The target was an EF-hand domain-containing protein from Trametes.

Target sequence: MSFYLKHRNFKVMASIFKISTGDRHSIRWEDFVHTMSALGFRYSTNKGSQRTFKPRRSELKPNFRCHEERQLDAYRQDVIAPKLTAHFGWTASSFKLKQ

Starting nanobody, numbered sequentially: QVQLQESGGGLVQAGGSLRLSCAGSGRTSSIYLVAWFRQAPGKEREFVSSIFLESGYTVYRDSVKGRFTIARDNAANAVYLQMNSLKPEDTAVYYCAADSETSPPPYWGQGTQVTVSS

Predicted structure:
Amino acid sequence: MSFYLKHRNFKVMASIFKISTGDRHSIRWEDFVHTMSALGFRYSTNKGSQRTFKPRRSELKPNFRCHEERQLDAYRQDVIAPKLTAHFGWTASSFKLKQ
Amino acid sequence: QVQLQESGGGLVQAGGSLRLSCAGSGRTSSIYLVAWFRQAPGKEREFVSSIFLESGYTVYRDSVKGRFTIARDNAANAVYLQMNSLKPEDTAVYYCAADSETSPPPYWGQGTQVTVSS
């Protein structure tokens, strides 16, 4: 299944999944949250820095939990990418720029 | 800490089957997700399959759906990957990974080689 994302959100996923050479950049937490909302997730806060993304349209799909970071640098993105893949099956090919 | 050990790799003919096992030791009670990844020489590591231990919910890479099955071994602290209808393109080192609610980075095993000859 492919997601068609507007440029703002596409840049976030392109950085996390290294879709093209040179796509990697630091991601503000707010932009990550905005992108996950566009992918169909509800965002909530938990204790401390823990945050939860719950799929709106599928009660069978699991929640995704992670710690809030003011910026997701390259290291944090390399940690989060395989987690997103293991939760949702997402890869670089899952995301397309919306025309 | 958690330690993961893969086993069950080997050489098999195309169309054959193998069963990989991922055994965990240490503080495994906080582990909620186990996944298999694979990496072929010169290629990036890619996701294969995952299982959520409490619910049994599973995720598969599209190219292995219907051929591979991930499941928890109820009698052991282990997860296995049953690989059927193997193809040469399935050749890779297979790694298991475990995610914890209390630890940020996942735990990784050392990997087991799977080689599918034509």
């Amino acid at each position: 299944m492919s997601f068609y994302l507007k440029h703002r959100n596409f840049k976030v996923m392109a950085s996390i999944f290294k879709i093209s050479t040179g796509d990697r950049h630091s991601i503000r937490w707010e932009d990550f949250v905005h992108t996950m909302s566009a992918l169909g997730f509800r965002y909530s806060t938990n204790k401390g820095s823990q945050r939860t993304f719950k799929p709106r349209r599928s009660e069978l799909k699991p929640n995704f939990r992670c710690h809030e970071e003011r910026q997701l640098d390259a290291y944090r993105q390399d940690v989060i990418a395989p987690k997103l893949t293991a939760h949702f099956g997402w890869t670089a090919s899952s995301f397309k720029l919306k025309q | 800490q958690v330690q993961l050990q893969e086993s069950g790799g080997g050489l098999v003919q195309a169309g054959g089957s193998l069963r990989l096992s991922c055994a965990g030791s240490g503080r495994t009670s906080s582990i909620y997700l186990v996944a298999w990844f694979r990496q072929a020489p010169g290629k990036e590591r890619e996701f294969v399959s995952s299982i959520f231990l409490e619910s049994g919910y599973t995720v598969y890479r599209d190219s292995v759906k219907g051929r591979f099955t991930i499941a928890r071994d109820n009698a052991a602290n282990a997860v296995y990957l049953q690989m059927n209808s193997l193809k040469p393109e399935d050749t890779a080192v297979y790694y298991c990974a475990a995610d914890s609610e209390t630890s940020p980075p996942p735990y990784w095993g050392q990997g087991t080689q799977v080689t599918v000859s034509s």

All structures and binding effects here were computed, and experiments might show otherwise.

Predicted binding for the F52->L + Y57->L mutant was far weaker than for the starting design, the initial reference. Binder F52 had rested against target P62 and H87, and Y57 against target L60, K61 and P62. With both CDR2 rings replaced by smaller leucines, no reliable pose emerged.

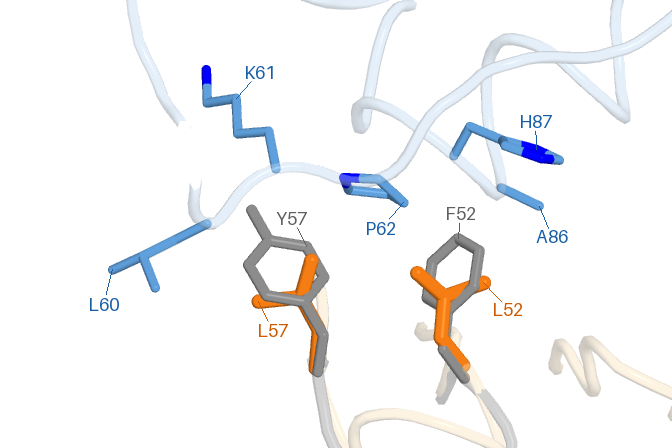
F52->L + Y57->L overlaid on the reference pose near target P62 and H87, with old side chains gray, new ones orange and target residues blue. Throughout, dashed lines are the polar contacts of just the one model drawn; the text goes by what most predictions agree on, which may be fewer bonds.

The predicted outcome of F52->L + D99->Y was a gain in binding. L52 kept target P62 but lost H87. In CDR3, Y99 traded a salt bridge with target K83 for contact with K83, A86 and H87, while binder V59 reached target F88. Broader coverage of this helix may have outweighed the lost charge pair. Both swaps entered the reference.

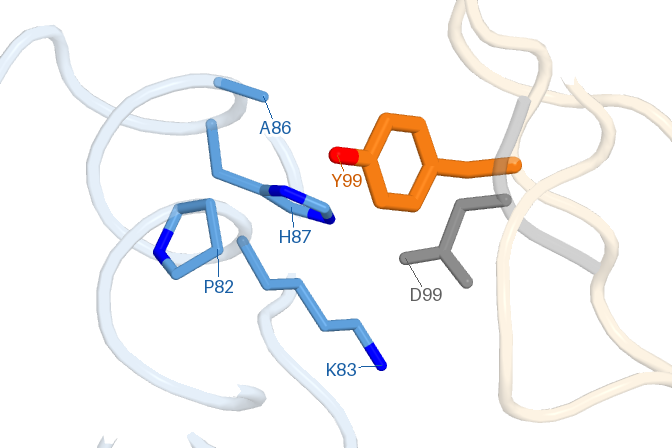
D99->Y beside target K83, A86 and H87.

L52->F + V59->P likely disfavored complex formation. F52 regained target H87, but the framework-adjacent P59 only grazed the target where valine had met F88. Binder Y57 also lost target K61, and Y99 lost H87. Proline may have distorted CDR2, though neither swap was tested alone.

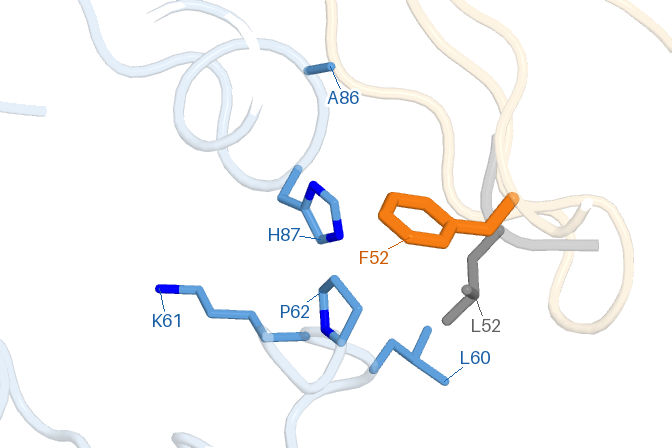
L52->F beside target P62 and H87.

With Y32->W + E101->T, predicted binding fell sharply, and the complex could not be placed with confidence. In CDR1, Y32 had lain against target H87 and hydrogen-bonded to it, while binder E101 had formed a salt bridge with target R65. Tryptophan lacks the hydroxyl, and threonine the charge.

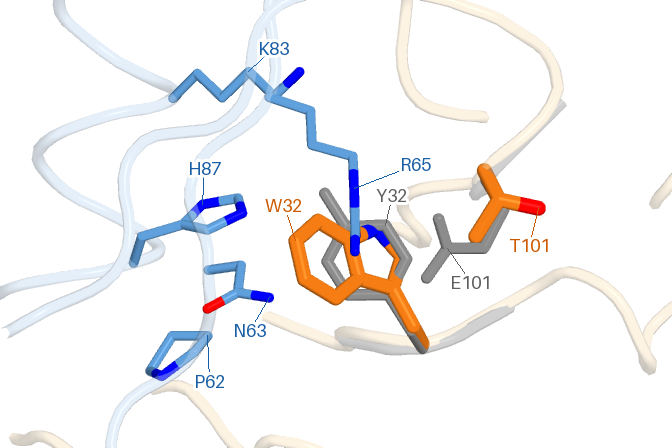
Y32->W + E101->T overlaid on the reference pose near target R65 and H87.

Modelled binding for Y57->M + Y99->D was far weaker than for the reference. M57 held target K61 and P62 but lost L60. D99 restored the salt bridge to target K83 while giving up A86 and H87, and binder E101 parted from target R65. The recovered charge pair apparently could not make up for these losses.

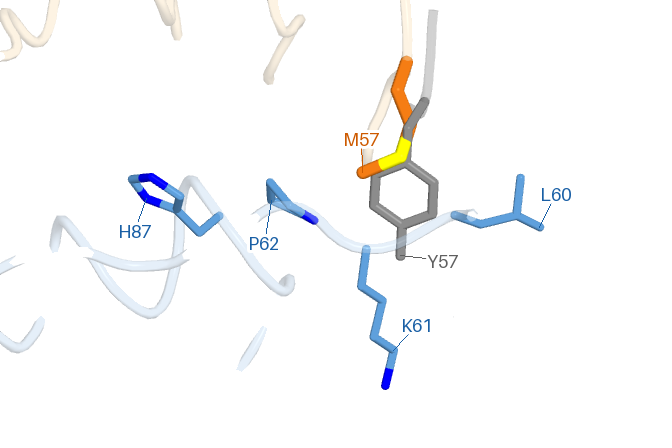
Y57->M beside target L60, K61 and P62.

The expected result of L52->W + Y57->F was a loss of binding. W52 spanned target P62 and H87, but F57 retained only K61, and binder V59 left target F88. The bulky indole may have crowded its neighbor, or the tyrosine hydroxyl may have mattered.

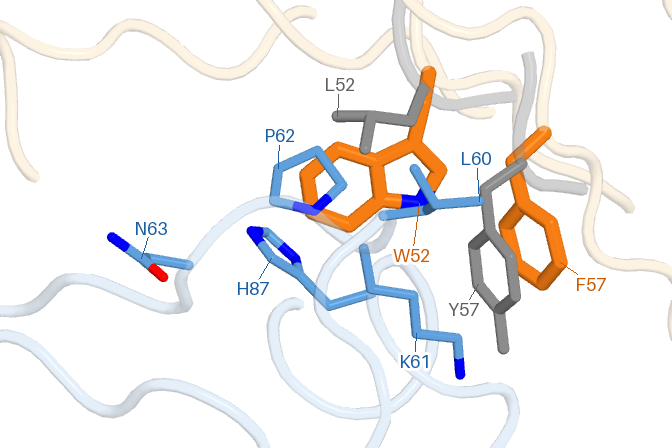
L52->W + Y57->F beside target K61, P62 and H87.

L52->K + Y57->R was predicted to disfavor the complex strongly. K52 lay along target K61 and P62, but R57 merely brushed L60, and binder V59 again lost target F88. Flexible, positive side chains were probably poor replacements beside a loop that already carried a lysine.

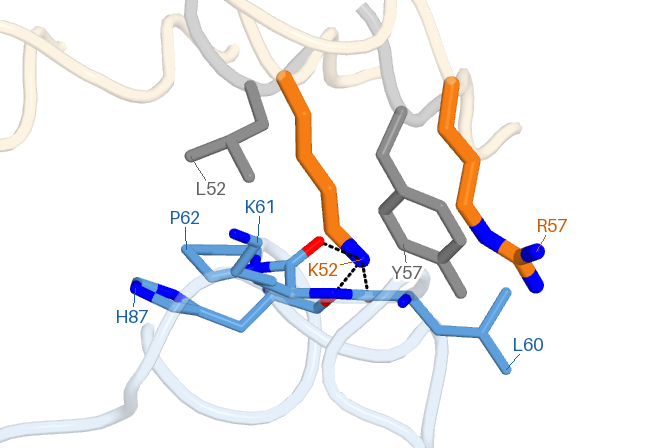
L52->K + Y57->R beside target L60, K61 and P62.

For Y32->Q + S50->E, computed binding dropped steeply, and no dependable pose was found. Glutamine removed the ring that had met target H87. Binder S50, in CDR2, had hydrogen-bonded to the backbone of target A86, where a longer, negative side chain would plausibly fit badly.

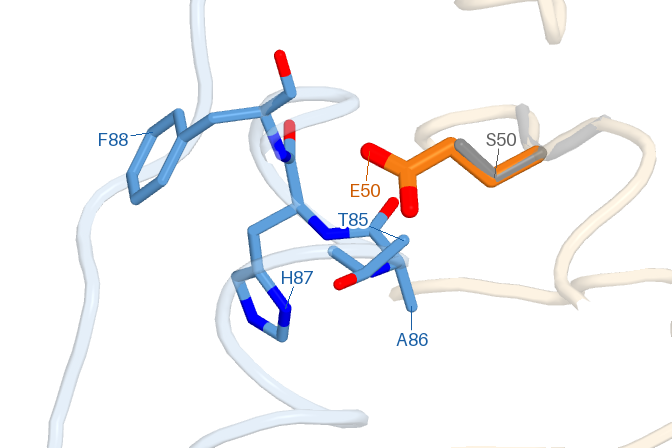
S50->E overlaid on the reference pose near target A86 and H87.

The Y32->A + Y57->R mutant seemed, in the model, to bind far more weakly than the reference. A32 made no lasting contact, and the pose shifted. R57 touched target P62 and hydrogen-bonded to the H87 backbone, but binder Y99 lost target A86 and H87, and V59 lost F88. The new bond evidently did not replace the aromatic contacts.

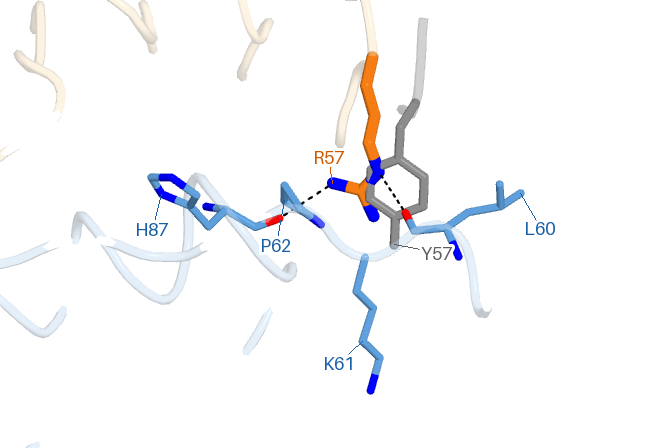
Y57->R beside target P62 and H87.

The modelled effect of S55->N + P104->L was stronger binding. In CDR2, N55 gave up serine's hydrogen bond to the target L60 backbone. In CDR3, L104 reached target V79, a hydrophobic partner, where proline had made no stable contact. Target K83 gained contact with binder Y32 and hydrogen bonds to the S100 and E101 backbone, suggesting a better-seated CDR3. Although binder Y57, V59 and Y99 lost some contacts, this mutant became the reference.

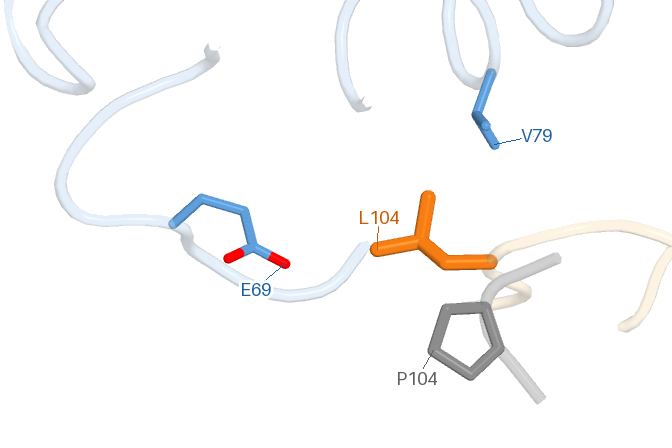
P104->L near target V79, with the earlier binder overlaid on the new pose.

Y32->R + S103->N likely left complex formation about unchanged. R32 lost the tyrosine's hold on target K83 and H87. In CDR3, where serine had only skimmed K83, N103 formed hydrogen bonds with target H67, E69 and R76. These may have offset the loss, but the reference stayed.

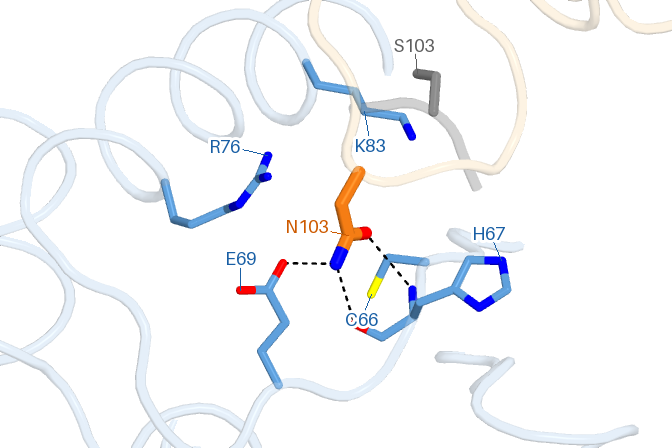
S103->N beside target H67, E69 and R76.

With Y99->N + S103->D, expected binding went far down. D103 met target H67 and formed a salt bridge with R76, and N99 still touched K83. However, binder Y32 and S100 lost K83, and framework F37 lost target P82. The large ring at 99 may have supported the surrounding interface.

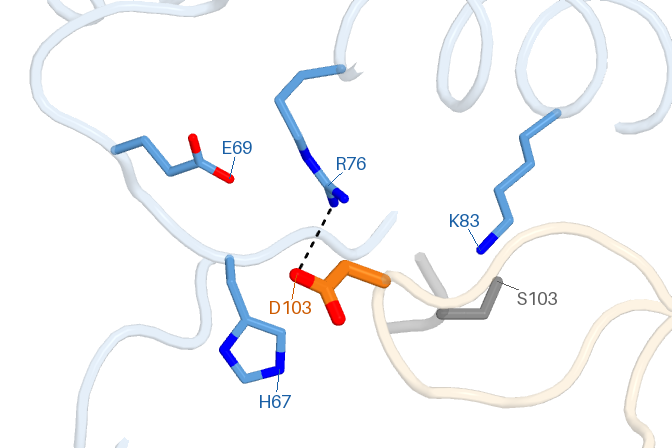
S103->D beside target H67 and R76.

Predicted binding for E101->R + P105->D was about level with the reference, which was kept. R101 lost the salt bridge to target R65 but retained its backbone bond to K83. D105, also in CDR3, exchanged contact with target V79 for a salt bridge to R76. One charge pair perhaps compensated for the other.

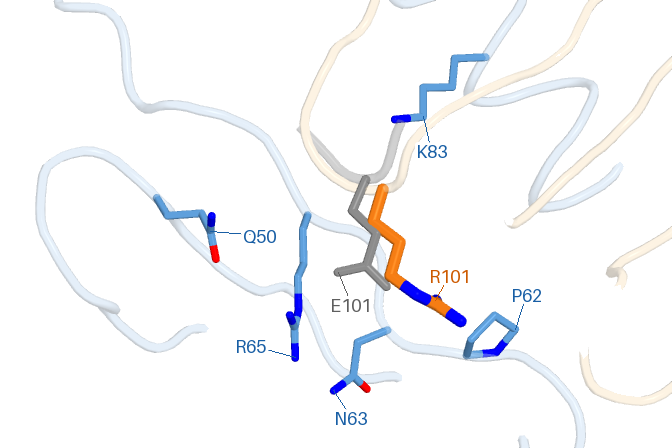
E101->R beside target R65 and K83.

The computed outcome of S50->D + L52->H was a large loss of binding, with no trustworthy pose. Binder S50 had fitted against target A86 and bonded to its backbone, and L52 had touched target P62. As with glutamate, an acid at 50 may have been repelled by backbone carbonyls.

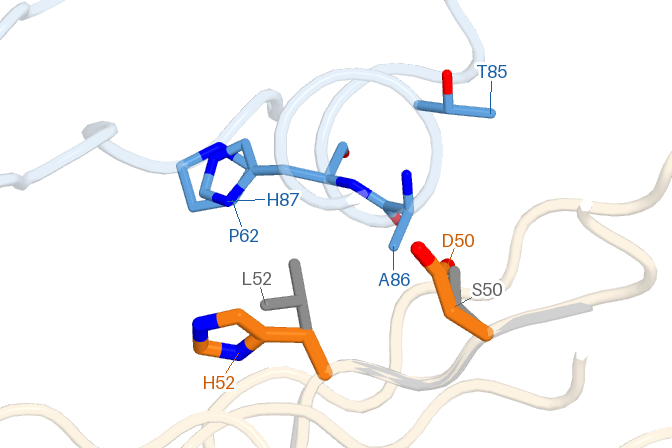
S50->D + L52->H overlaid on the reference pose near target P62 and A86.

Y32->R + L104->T probably disfavored the modelled complex. The binder adopted a different pose, with R32 against target A86 instead of K83 and H87. The smaller, polar T104 lost target V79 and scarcely reached K83. Unlike the earlier R32 mutant, this one had no N103 to offer compensating bonds.

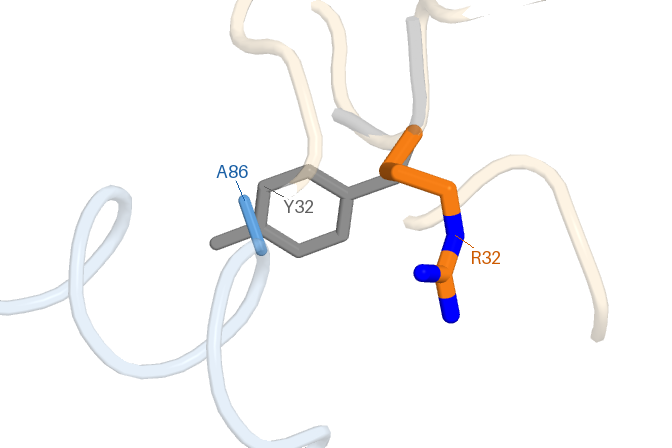
Y32->R near target A86, with the earlier binder overlaid on the new pose.

For L52->H + P105->Y, predicted binding went up. H52 kept target P62, added contact with H87 and hydrogen-bonded to its backbone, as a compact polar ring can. Y105 extended proline's contact with target V79 to Y75, and the binder S103 backbone bonded to target K83. Both swaps joined the reference. Histidine's acceptance here suggested that D50 had caused the earlier loss.

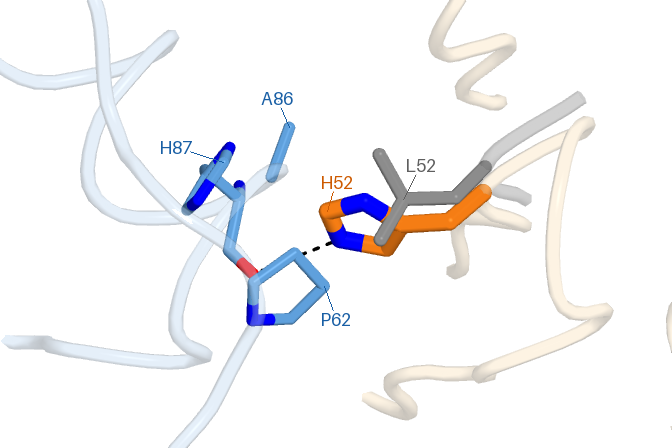
L52->H beside target P62 and H87.

Computed binding for L33->Y + Y105->F was far below that of the reference. F105 preserved the contacts with target Y75 and V79. In CDR1, Y33 gave up target A86 and took over K83 and H87, including a hydrogen bond to H87, while binder Y32 lost both partners. The larger residue appeared to displace its neighbor.

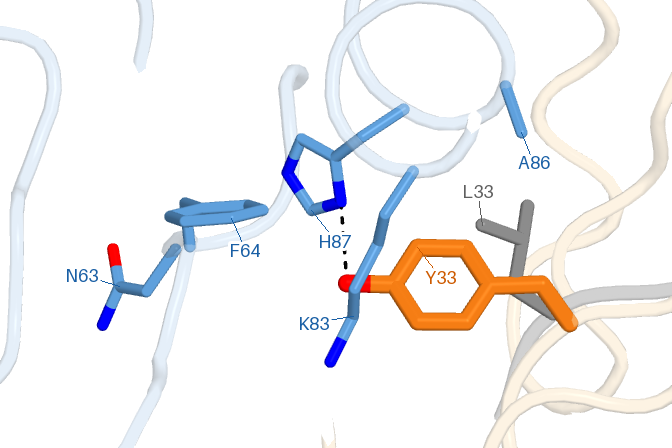
L33->Y beside target K83, A86 and H87.

The best design overall carried F52->H, S55->N, D99->Y, P104->L and P105->Y. It had a confidently modelled interface and was predicted to bind far better than the starting nanobody.

Final sequence: QVQLQESGGGLVQAGGSLRLSCAGSGRTSSIYLVAWFRQAPGKEREFVSSIHLENGYTVYRDSVKGRFTIARDNAANAVYLQMNSLKPEDTAVYYCAAYSETSLYPYWGQGTQVTVSS

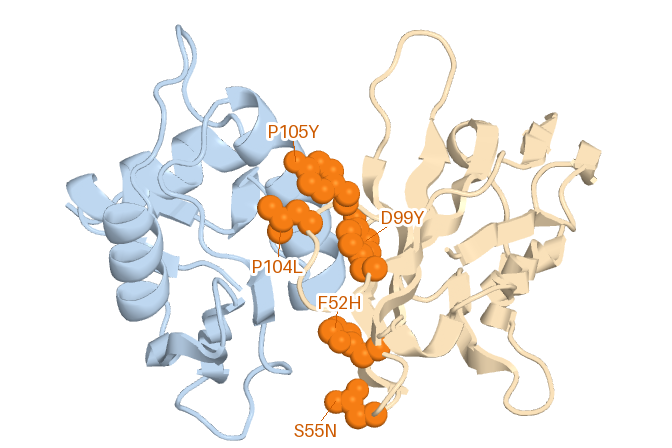
The final complex, with the target pale blue, the binder pale orange and the changed side chains as orange spheres.

The predictions favored a binder that covered the target's helical surface from Y75 to F88. Around target A86 and H87, they preferred tyrosine at binder 32, leucine at 33, a small serine at 50 and a hydrogen-bonding histidine at 52. Binder F37, F47 and V59 supplied nonpolar contact with target P82, T85, A86 and F88, and tyrosine was preferred at 57, beside target K61.

In CDR3, the favored arrangement put tyrosine at 99 and backbone hydrogen bonds around target K83, with E101 paired to target R65 and T102 bonded to H67. Large side chains with nonpolar surface at 104 and 105 covered target I80, V79 and Y75.

Because swaps came in pairs, individual effects remained inferences. The predictions nevertheless argued against acids at binder 50, proline at 59, added bulk at 33, and losing the tyrosines at 32, 57 or 99. New salt bridges brought no predicted gain when aromatic or nonpolar contact was given up alongside them.